An arginine makes the most distinctive demand at this site. It stands on an exposed strand of the target, long and positively charged, and a binder has to satisfy its charge while also covering the greasy residues close by. The target is a cyclic nucleotide-binding domain-containing protein from Planctomycetota, and the binder is a small protein of two helices and four strands.

Target sequence: MLATCNRLQSLEDLRDFVNETICDHEQLEIGAFQMSERVLVRGGQPCGVYFCIHGPRQVKFSAIWETDSNTILFYGSTGERFLKMQLIDAPKLAA
Starting binder sequence: MKKIEKEVLEALKEFYKNGLITKEQLEEAIELLERLKKEGFKPESFSQENEKILVIAAKGTISDLIIIIEISKEKGVSYRKFRR

The two are predicted to dock like this:
Amino acid sequence: MLATCNRLQSLEDLRDFVNETICDHEQLEIGAFQMSERVLVRGGQPCGVYFCIHGPRQVKFSAIWETDSNTILFYGSTGERFLKMQLIDAPKLAA
Amino acid sequence: MKKIEKEVLEALKEFYKNGLITKEQLEEAIELLERLKKEGFKPESFSQENEKILVIAAKGTISDLIIIIEISKEKGVSYRKFRR
């Protein structure tokens, strides 16, 4: 499913949005599980962020923000994409 | 060899040189990348942080699959499949 029209003002807003979206979908309590993030590079330049929530029983839930397309792809525990979000505006991926 | 493939290989060699992965793990990672390349999966991006290399590989724009590869000394070489 493709969704649009979300406007995020900062990286903090993006992190919060990703965390809340995964938690809502997976029926997890917000704040109960650690979320990690890793900057993705291509040709020495940042091109996205990989987010991962480390859920109960070592289950992982993932999201990938692709800055070139300004799209966030959300994945459940089995690797199925449950949401593809097109951002209207996006925070800058600072060095 | 594609530019991104070179970057990933250089990152793996740098990790081995700095003691962040073993020689066996370096060899396992290279073998996995070559095996995935034969299946049509090519690296698109990677991360080199926190003593771990994470590689995202895909079959261009046709396939709905991506593979995420993780390489670290603690957990070795592993991968997971995701639908794009």

The structures and the outcomes described here are all computed; none has been measured in an experiment.

That arginine is the target's Arg38. In the starting design, the binder's Ser47, Glu49, Lys52 and Leu54 all meet it. Nearby, the binder's Phe46 pairs with target Val41 through the backbone, and its Ile56 and Ile68 cover target Leu40 and Tyr50. At the far edge, the binder's Glu70 forms a salt bridge with target Lys60, Phe82 lies against target Ser62, Tyr75 and Gly79, and Arg83 bridges to target Glu80.

The first variant combines I4L, E7W, S47H and I68L. In the first helix, Ile4 grazes target Val41 and Arg42, while Glu7 hydrogen-bonds to the backbone of target Gly43. On the first strand, Ser47 hydrogen-bonds to Arg38 and to the backbone of Val39; on the third, Ile68 covers Tyr50. Relative to the working design, this set is predicted to weaken the association with the target severely, so the working design stays. The model finds no trustworthy placement for the variant. Losing Glu7's charge and Ser47's small polar group may both cost something, but the set cannot separate them.

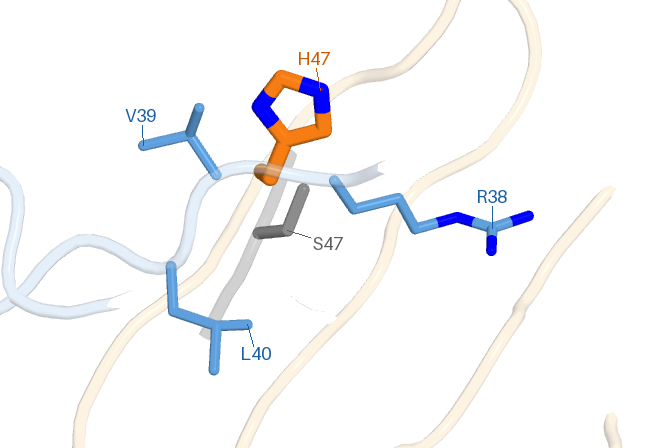
S47H in close-up, with the old side chain in gray, the new one in orange and the target's Arg38, Val39 and Leu40 in blue. Throughout, dashed lines are the polar contacts of just the one model drawn; only those that persist from model to model count as bonds in the text.

The next variant changes Ser47 alone, S47T, at the same spot beside target Arg38 and Val39. The mutation is predicted to hurt binding, and it is not kept. Thr47 still lies against Arg38 and now reaches Leu40, but its hydrogen bonds to Arg38 and Val39 are gone. Threonine keeps the hydroxyl, so its extra bulk is the likelier problem.

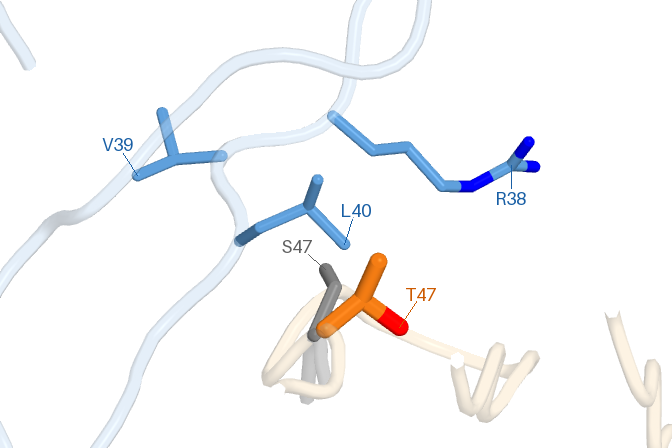
S47T beside the target's Arg38, Val39 and Leu40.

Another variant joins I4M, I66L and R80Q. Ile4 grazes target Val41 and Arg42, Ile66 on the third strand grazes Ile64 and Tyr75, and Arg80 on the fourth strand lies against Lys60, a residue of like charge. Introducing the three together is predicted to increase the binder's affinity for the target, and they become part of the working design. Met4 now covers Arg42, Leu66 still grazes Ile64, and Gln80 hydrogen-bonds to the backbone of Ser77. Elsewhere, the binder's Glu44 and Glu51 gain salt bridges with Arg42 and Arg38, while Glu7 lets go of Gly43. Removing a positive charge from beside Lys60 probably helps, though no single mutation can take the credit.

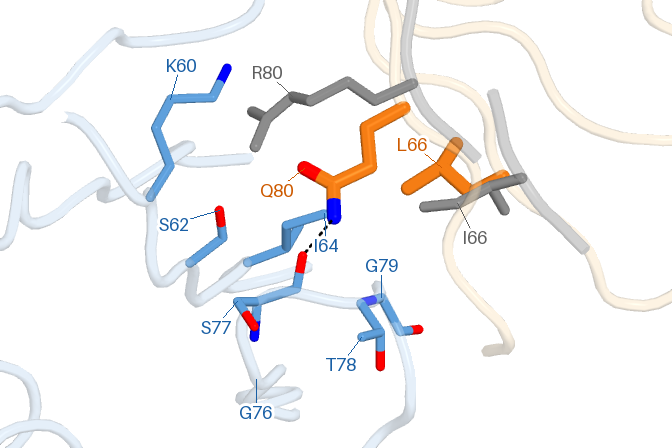
R80Q and I66L near the target's Lys60, Ser62, Ile64, Ser77 and Gly79.

R84E reverses a charge near the end of the fourth strand, where Arg84 forms a salt bridge with target Glu66 and a backbone hydrogen bond to Arg81. Relative to the working design, it is predicted to leave the association with the target about the same, and it is not carried forward. Glu84 gives up Glu66 but forms a salt bridge with Arg81. One attraction probably replaces the other.

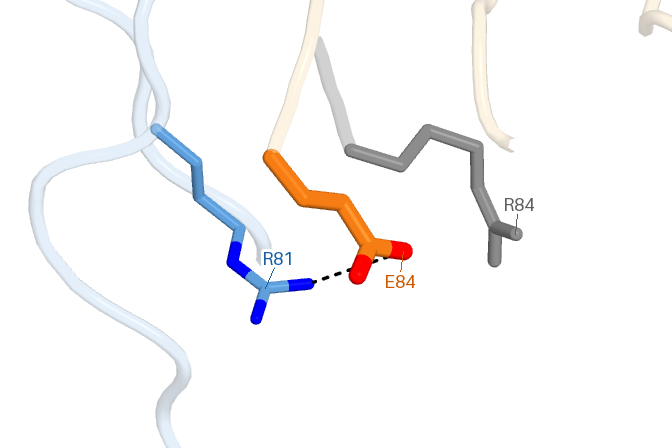
R84E beside the target's Arg81, with the old binder laid onto the new pose.

Next come S47L, E51D and F82M together. Ser47 now only grazes target Val39 and Leu40, Glu51 holds Arg38 through a salt bridge, and Phe82 covers Ser62, Tyr75 and Gly79. The combined change is predicted to hurt binding badly, and the working design is unchanged. No dependable interface emerges. Leucine is bulkier than serine and cannot hydrogen-bond through its side chain, a plausible cost at position 47, but the other two mutations may share the blame.

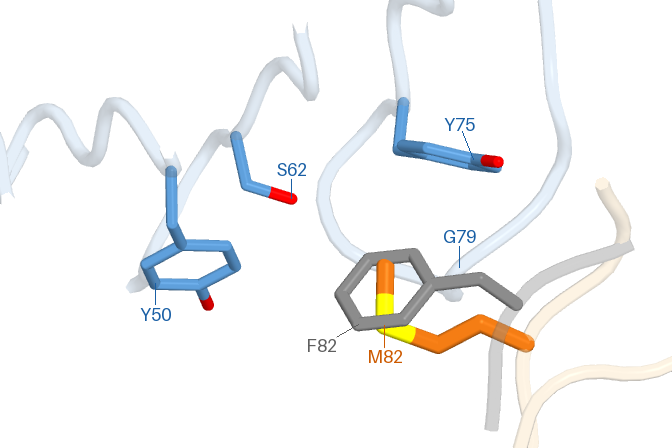
F82M near the target's Tyr50, Ser62, Tyr75 and Gly79.

E44D shortens an acidic side chain on the first strand. Glu44 forms a salt bridge with target Arg42 and a backbone hydrogen bond to the same residue. Introducing Asp44 is predicted to increase the binder's affinity for the target, and the mutation is kept. Asp44 makes the same contacts as Glu44, so they do not explain the gain; they show only that the negative charge facing Arg42 is preserved.

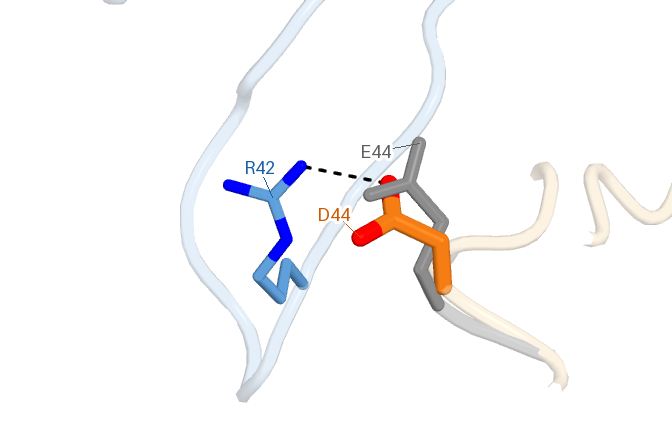
E44D facing the target's Arg42.

R83P falls on the fourth strand, where Arg83 forms backbone hydrogen bonds with target Tyr75 and Gly79 and a salt bridge with Glu80. Relative to the working design, this single mutation is predicted to weaken the association with the target drastically, so it is dropped. The variant has no reliable placement. Proline carries no charge to answer Glu80, and its ring restricts the backbone; either could contribute in this setting.

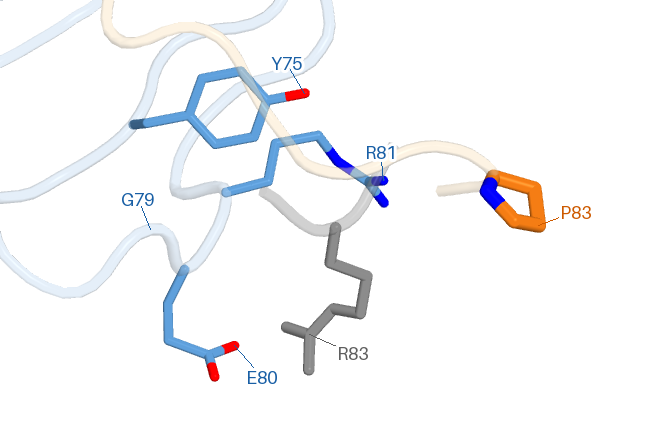
R83P near the target's Tyr75, Gly79, Glu80 and Arg81, with the variant laid onto the earlier design's pose.

Q48P also introduces a proline, this time in the loop after the first strand, where Gln48 lies against target Val41. The mutation is predicted to hurt binding severely, and the working design stays. Again the model cannot settle on an interface. Proline's rigid ring probably disturbs a loop that has to follow the target closely.

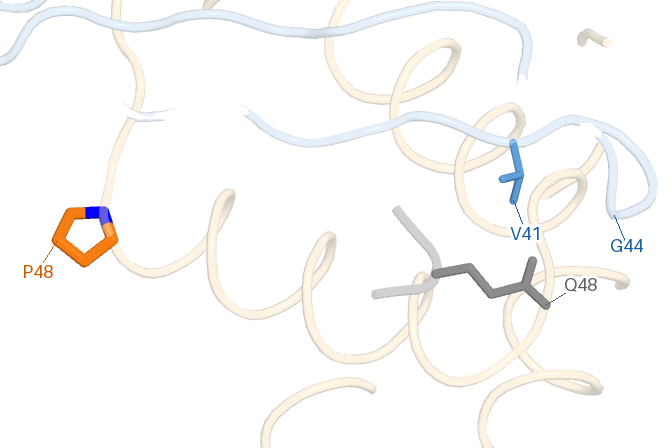
Q48P near the target's Val41 and Gly44, with the variant laid onto the earlier design's pose.

The following variant carries Q48K, E49K, I53V and S72A. Gln48 and Glu49 lie against target Val41 and Val39, Ile53 grazes Arg38, and Ser72 has no steady contact. Introducing this set is predicted to decrease the binder's affinity for the target greatly, and none of it is retained. No convincing pose remains. Two added lysines place positive charge near a target surface already rich in it, a likely source of repulsion, though the set does not prove it.

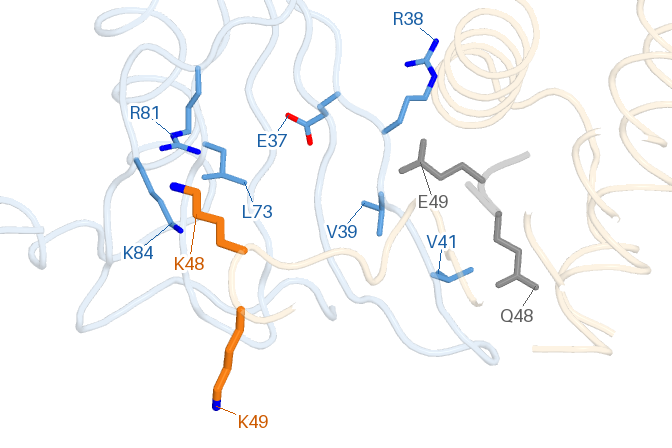
E49K and Q48K near the target's Arg38, Val39, Val41, Arg81 and Lys84, with the variant laid onto the earlier design's pose.

E51S, F82L and R83P come next. Glu51 forms the salt bridge with target Arg38, Phe82 covers Ser62, Tyr75 and Gly79, and Arg83 bridges to Glu80. Relative to the working design, the trio is predicted to weaken the association with the target strongly, and it is set aside. The model has no confidence in any placement. R83P alone does the same on this background, so the result says little about E51S or F82L.

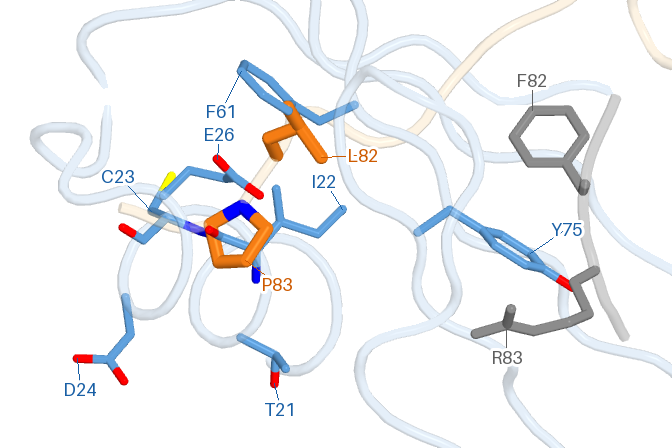
F82L and R83P near the target's Phe61 and Tyr75, with the variant laid onto the earlier design's pose.

Another variant combines S45E, V55Q and R83K. Ser45 grazes target Leu40, Val41, Arg42 and Cys47; Val55, on the second strand, covers Arg38, Leu40 and Tyr50; Arg83 bridges to Glu80. The combination is predicted to hurt binding profoundly, and the working design does not change. The interface is lost from the model. Polar Gln55 is a poor match for Leu40, a plausible part of the problem, but the mutations are not separated.

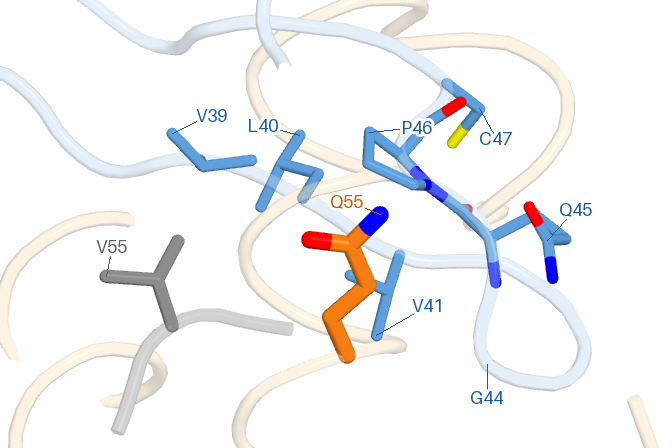
V55Q near the target's Val39, Leu40, Val41 and Cys47, with the variant laid onto the earlier design's pose.

K75Y, Q80L and R84H follow. Lys75 grazes target His54, Gln80 hydrogen-bonds to the backbone of Ser77, and Arg84 bridges to Glu66. Introducing them is predicted to decrease the binder's affinity for the target, and they are not kept. The binder shifts: Tyr75 and Leu80 lose steady contact, His84 lies against Arg81, and the binder's Glu51 loses its salt bridge with Arg38. That lost charge pairing is a likely cost, whichever mutation causes it.

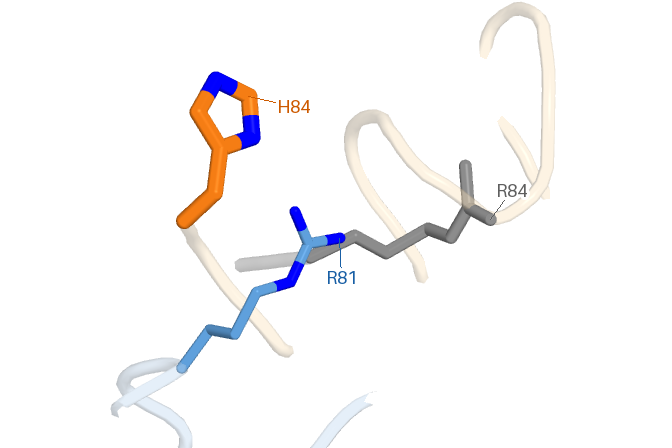
R84H beside the target's Arg81, with the old binder laid onto the new pose.

L33I, I53T and F82L form the next set. Leu33, in the second helix, does not touch the target; Ile53 grazes Arg38; Phe82 covers Ser62, Tyr75 and Gly79. Relative to the working design, they are predicted to leave the association with the target about the same, and the working design stays. Leu82 gives up Ser62 but keeps Tyr75 and Gly79, while Thr53 still only grazes Arg38. A smaller greasy side chain seems sufficient beside Tyr75.

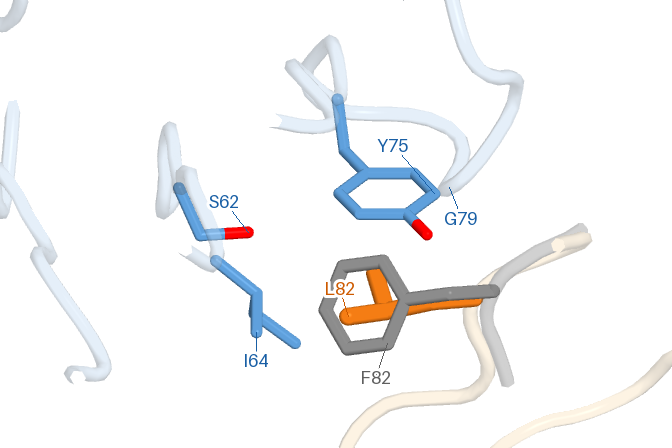
F82L near the target's Ser62, Ile64, Tyr75 and Gly79.

A further variant has E49N, E51M, K59R and K75R. Glu49 lies against target Val39, Glu51 bridges to Arg38, Lys59 sits near the like-charged Arg42, and Lys75 grazes His54. The set is predicted to hurt binding very heavily, and it is discarded. No credible pose survives. E49N and E51M both remove negative charge near Arg38, a likely loss, but the set does not isolate either.

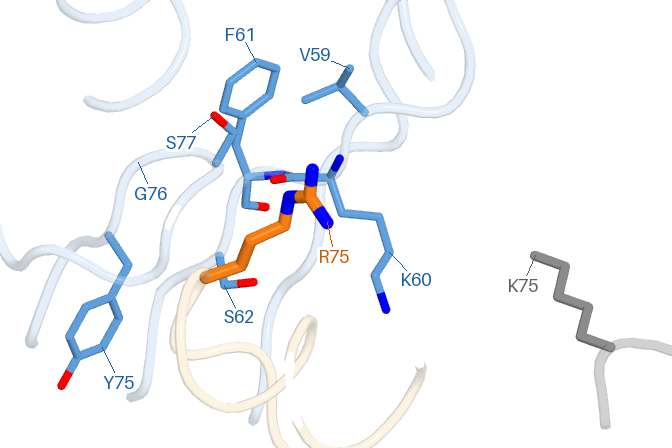
K75R near the target's Lys60, Ser62, Tyr75 and Ser77, with the variant laid onto the earlier design's pose.

Next, K42E, I53T, F82L and R83P are combined. Lys42 has no steady contact, Ile53 grazes target Arg38, Phe82 covers Ser62, Tyr75 and Gly79, and Arg83 bridges to Glu80. Introducing all four is predicted to increase the binder's affinity for the target, and they join the working design. Thr53 gains a backbone hydrogen bond to Arg38, Ser47 hydrogen-bonds to Arg38 again, and Leu82 and Pro83 both lie against Tyr75. Greasy contact with that aromatic ring may offset the lost bridge to Glu80. R83P fails alone but is accepted here; which companion makes the difference is unresolved.

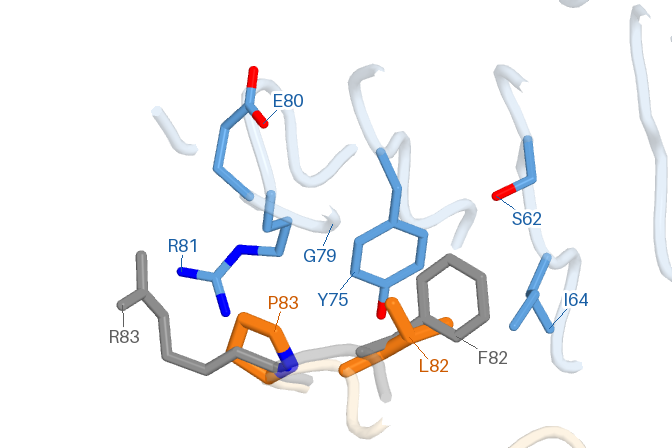
R83P and F82L near the target's Ser62, Tyr75, Gly79 and Glu80.

S45D, Q48E and V55I are then tested on that updated design. Ser45 grazes target Leu40, Val41, Arg42 and Cys47, Gln48 lies against Val41, and Val55 covers Arg38, Leu40 and Tyr50. Relative to the working design, the trio is predicted to weaken the association with the target enormously, so it is rejected. The model offers no firm interface. Charged side chains at 45 and 48 may sit poorly beside Val41, while V55I preserves greasy character and adds bulk; their separate effects remain unknown.

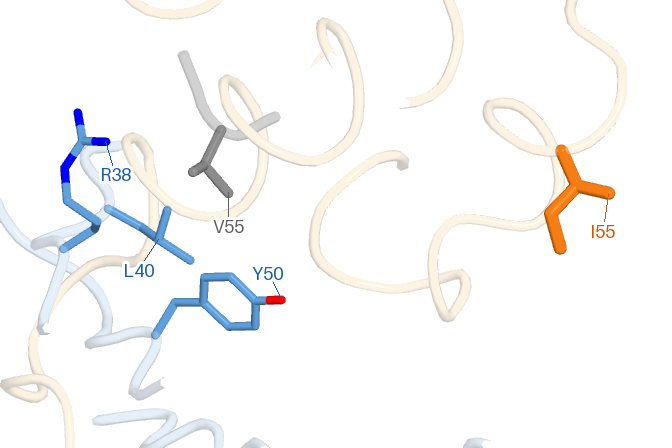
V55I near the target's Arg38, Leu40 and Tyr50, with the variant laid onto the earlier design's pose.

The best design overall is therefore the one that gained K42E, I53T, F82L and R83P, on top of I4M, I66L, R80Q and E44D. It is predicted to bind far better than the starting design.

Final binder sequence: MKKMEKEVLEALKEFYKNGLITKEQLEEAIELLERLKKEGFEPDSFSQENEKTLVIAAKGTISDLLIIIEISKEKGVSYQKLPR

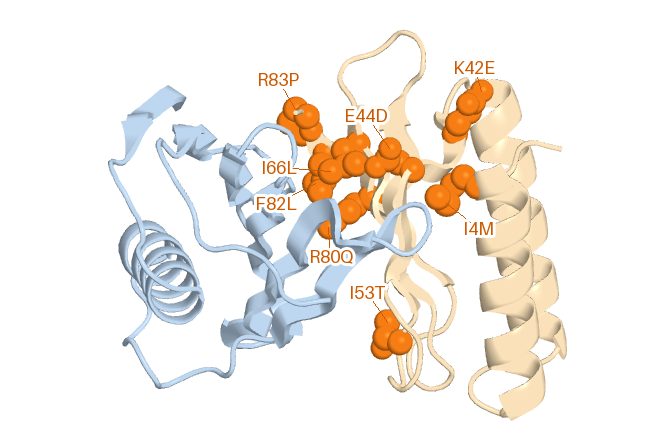
The whole final complex, with the target in pale blue, the binder in pale orange and the side chains that differ from the start as orange spheres.

What the predictions favor is a binder that answers the target's positive charges without losing its greasy contacts. Glu51 pairs with Arg38, Asp44 with Arg42, and Glu70 with Lys60. Keeping acids at these positions is sensible, although changes to Glu51 were only seen in groups. Position 47 favors small, polar serine: threonine alone is worse, and the groups containing histidine or leucine fail.

Between those charges, Val55 and Ile68 cover Tyr50, with Val55 also on Leu40 and Ile68 on Ile64. Greasy side chains suit these positions, but the failed group with V55I warns that greasiness alone may not be enough. At the far edge, Leu82 and Pro83 suit Tyr75 in the final combination. Arg84 pairs with Glu66, yet this position has some latitude, since glutamate did about as well on an earlier background.

The clearest thing to avoid is proline at position 48. Proline at 83 needs the right setting, extra positive charge near Arg38 looks risky, and swaps at 45 deserve caution because both groups containing an acid there fail.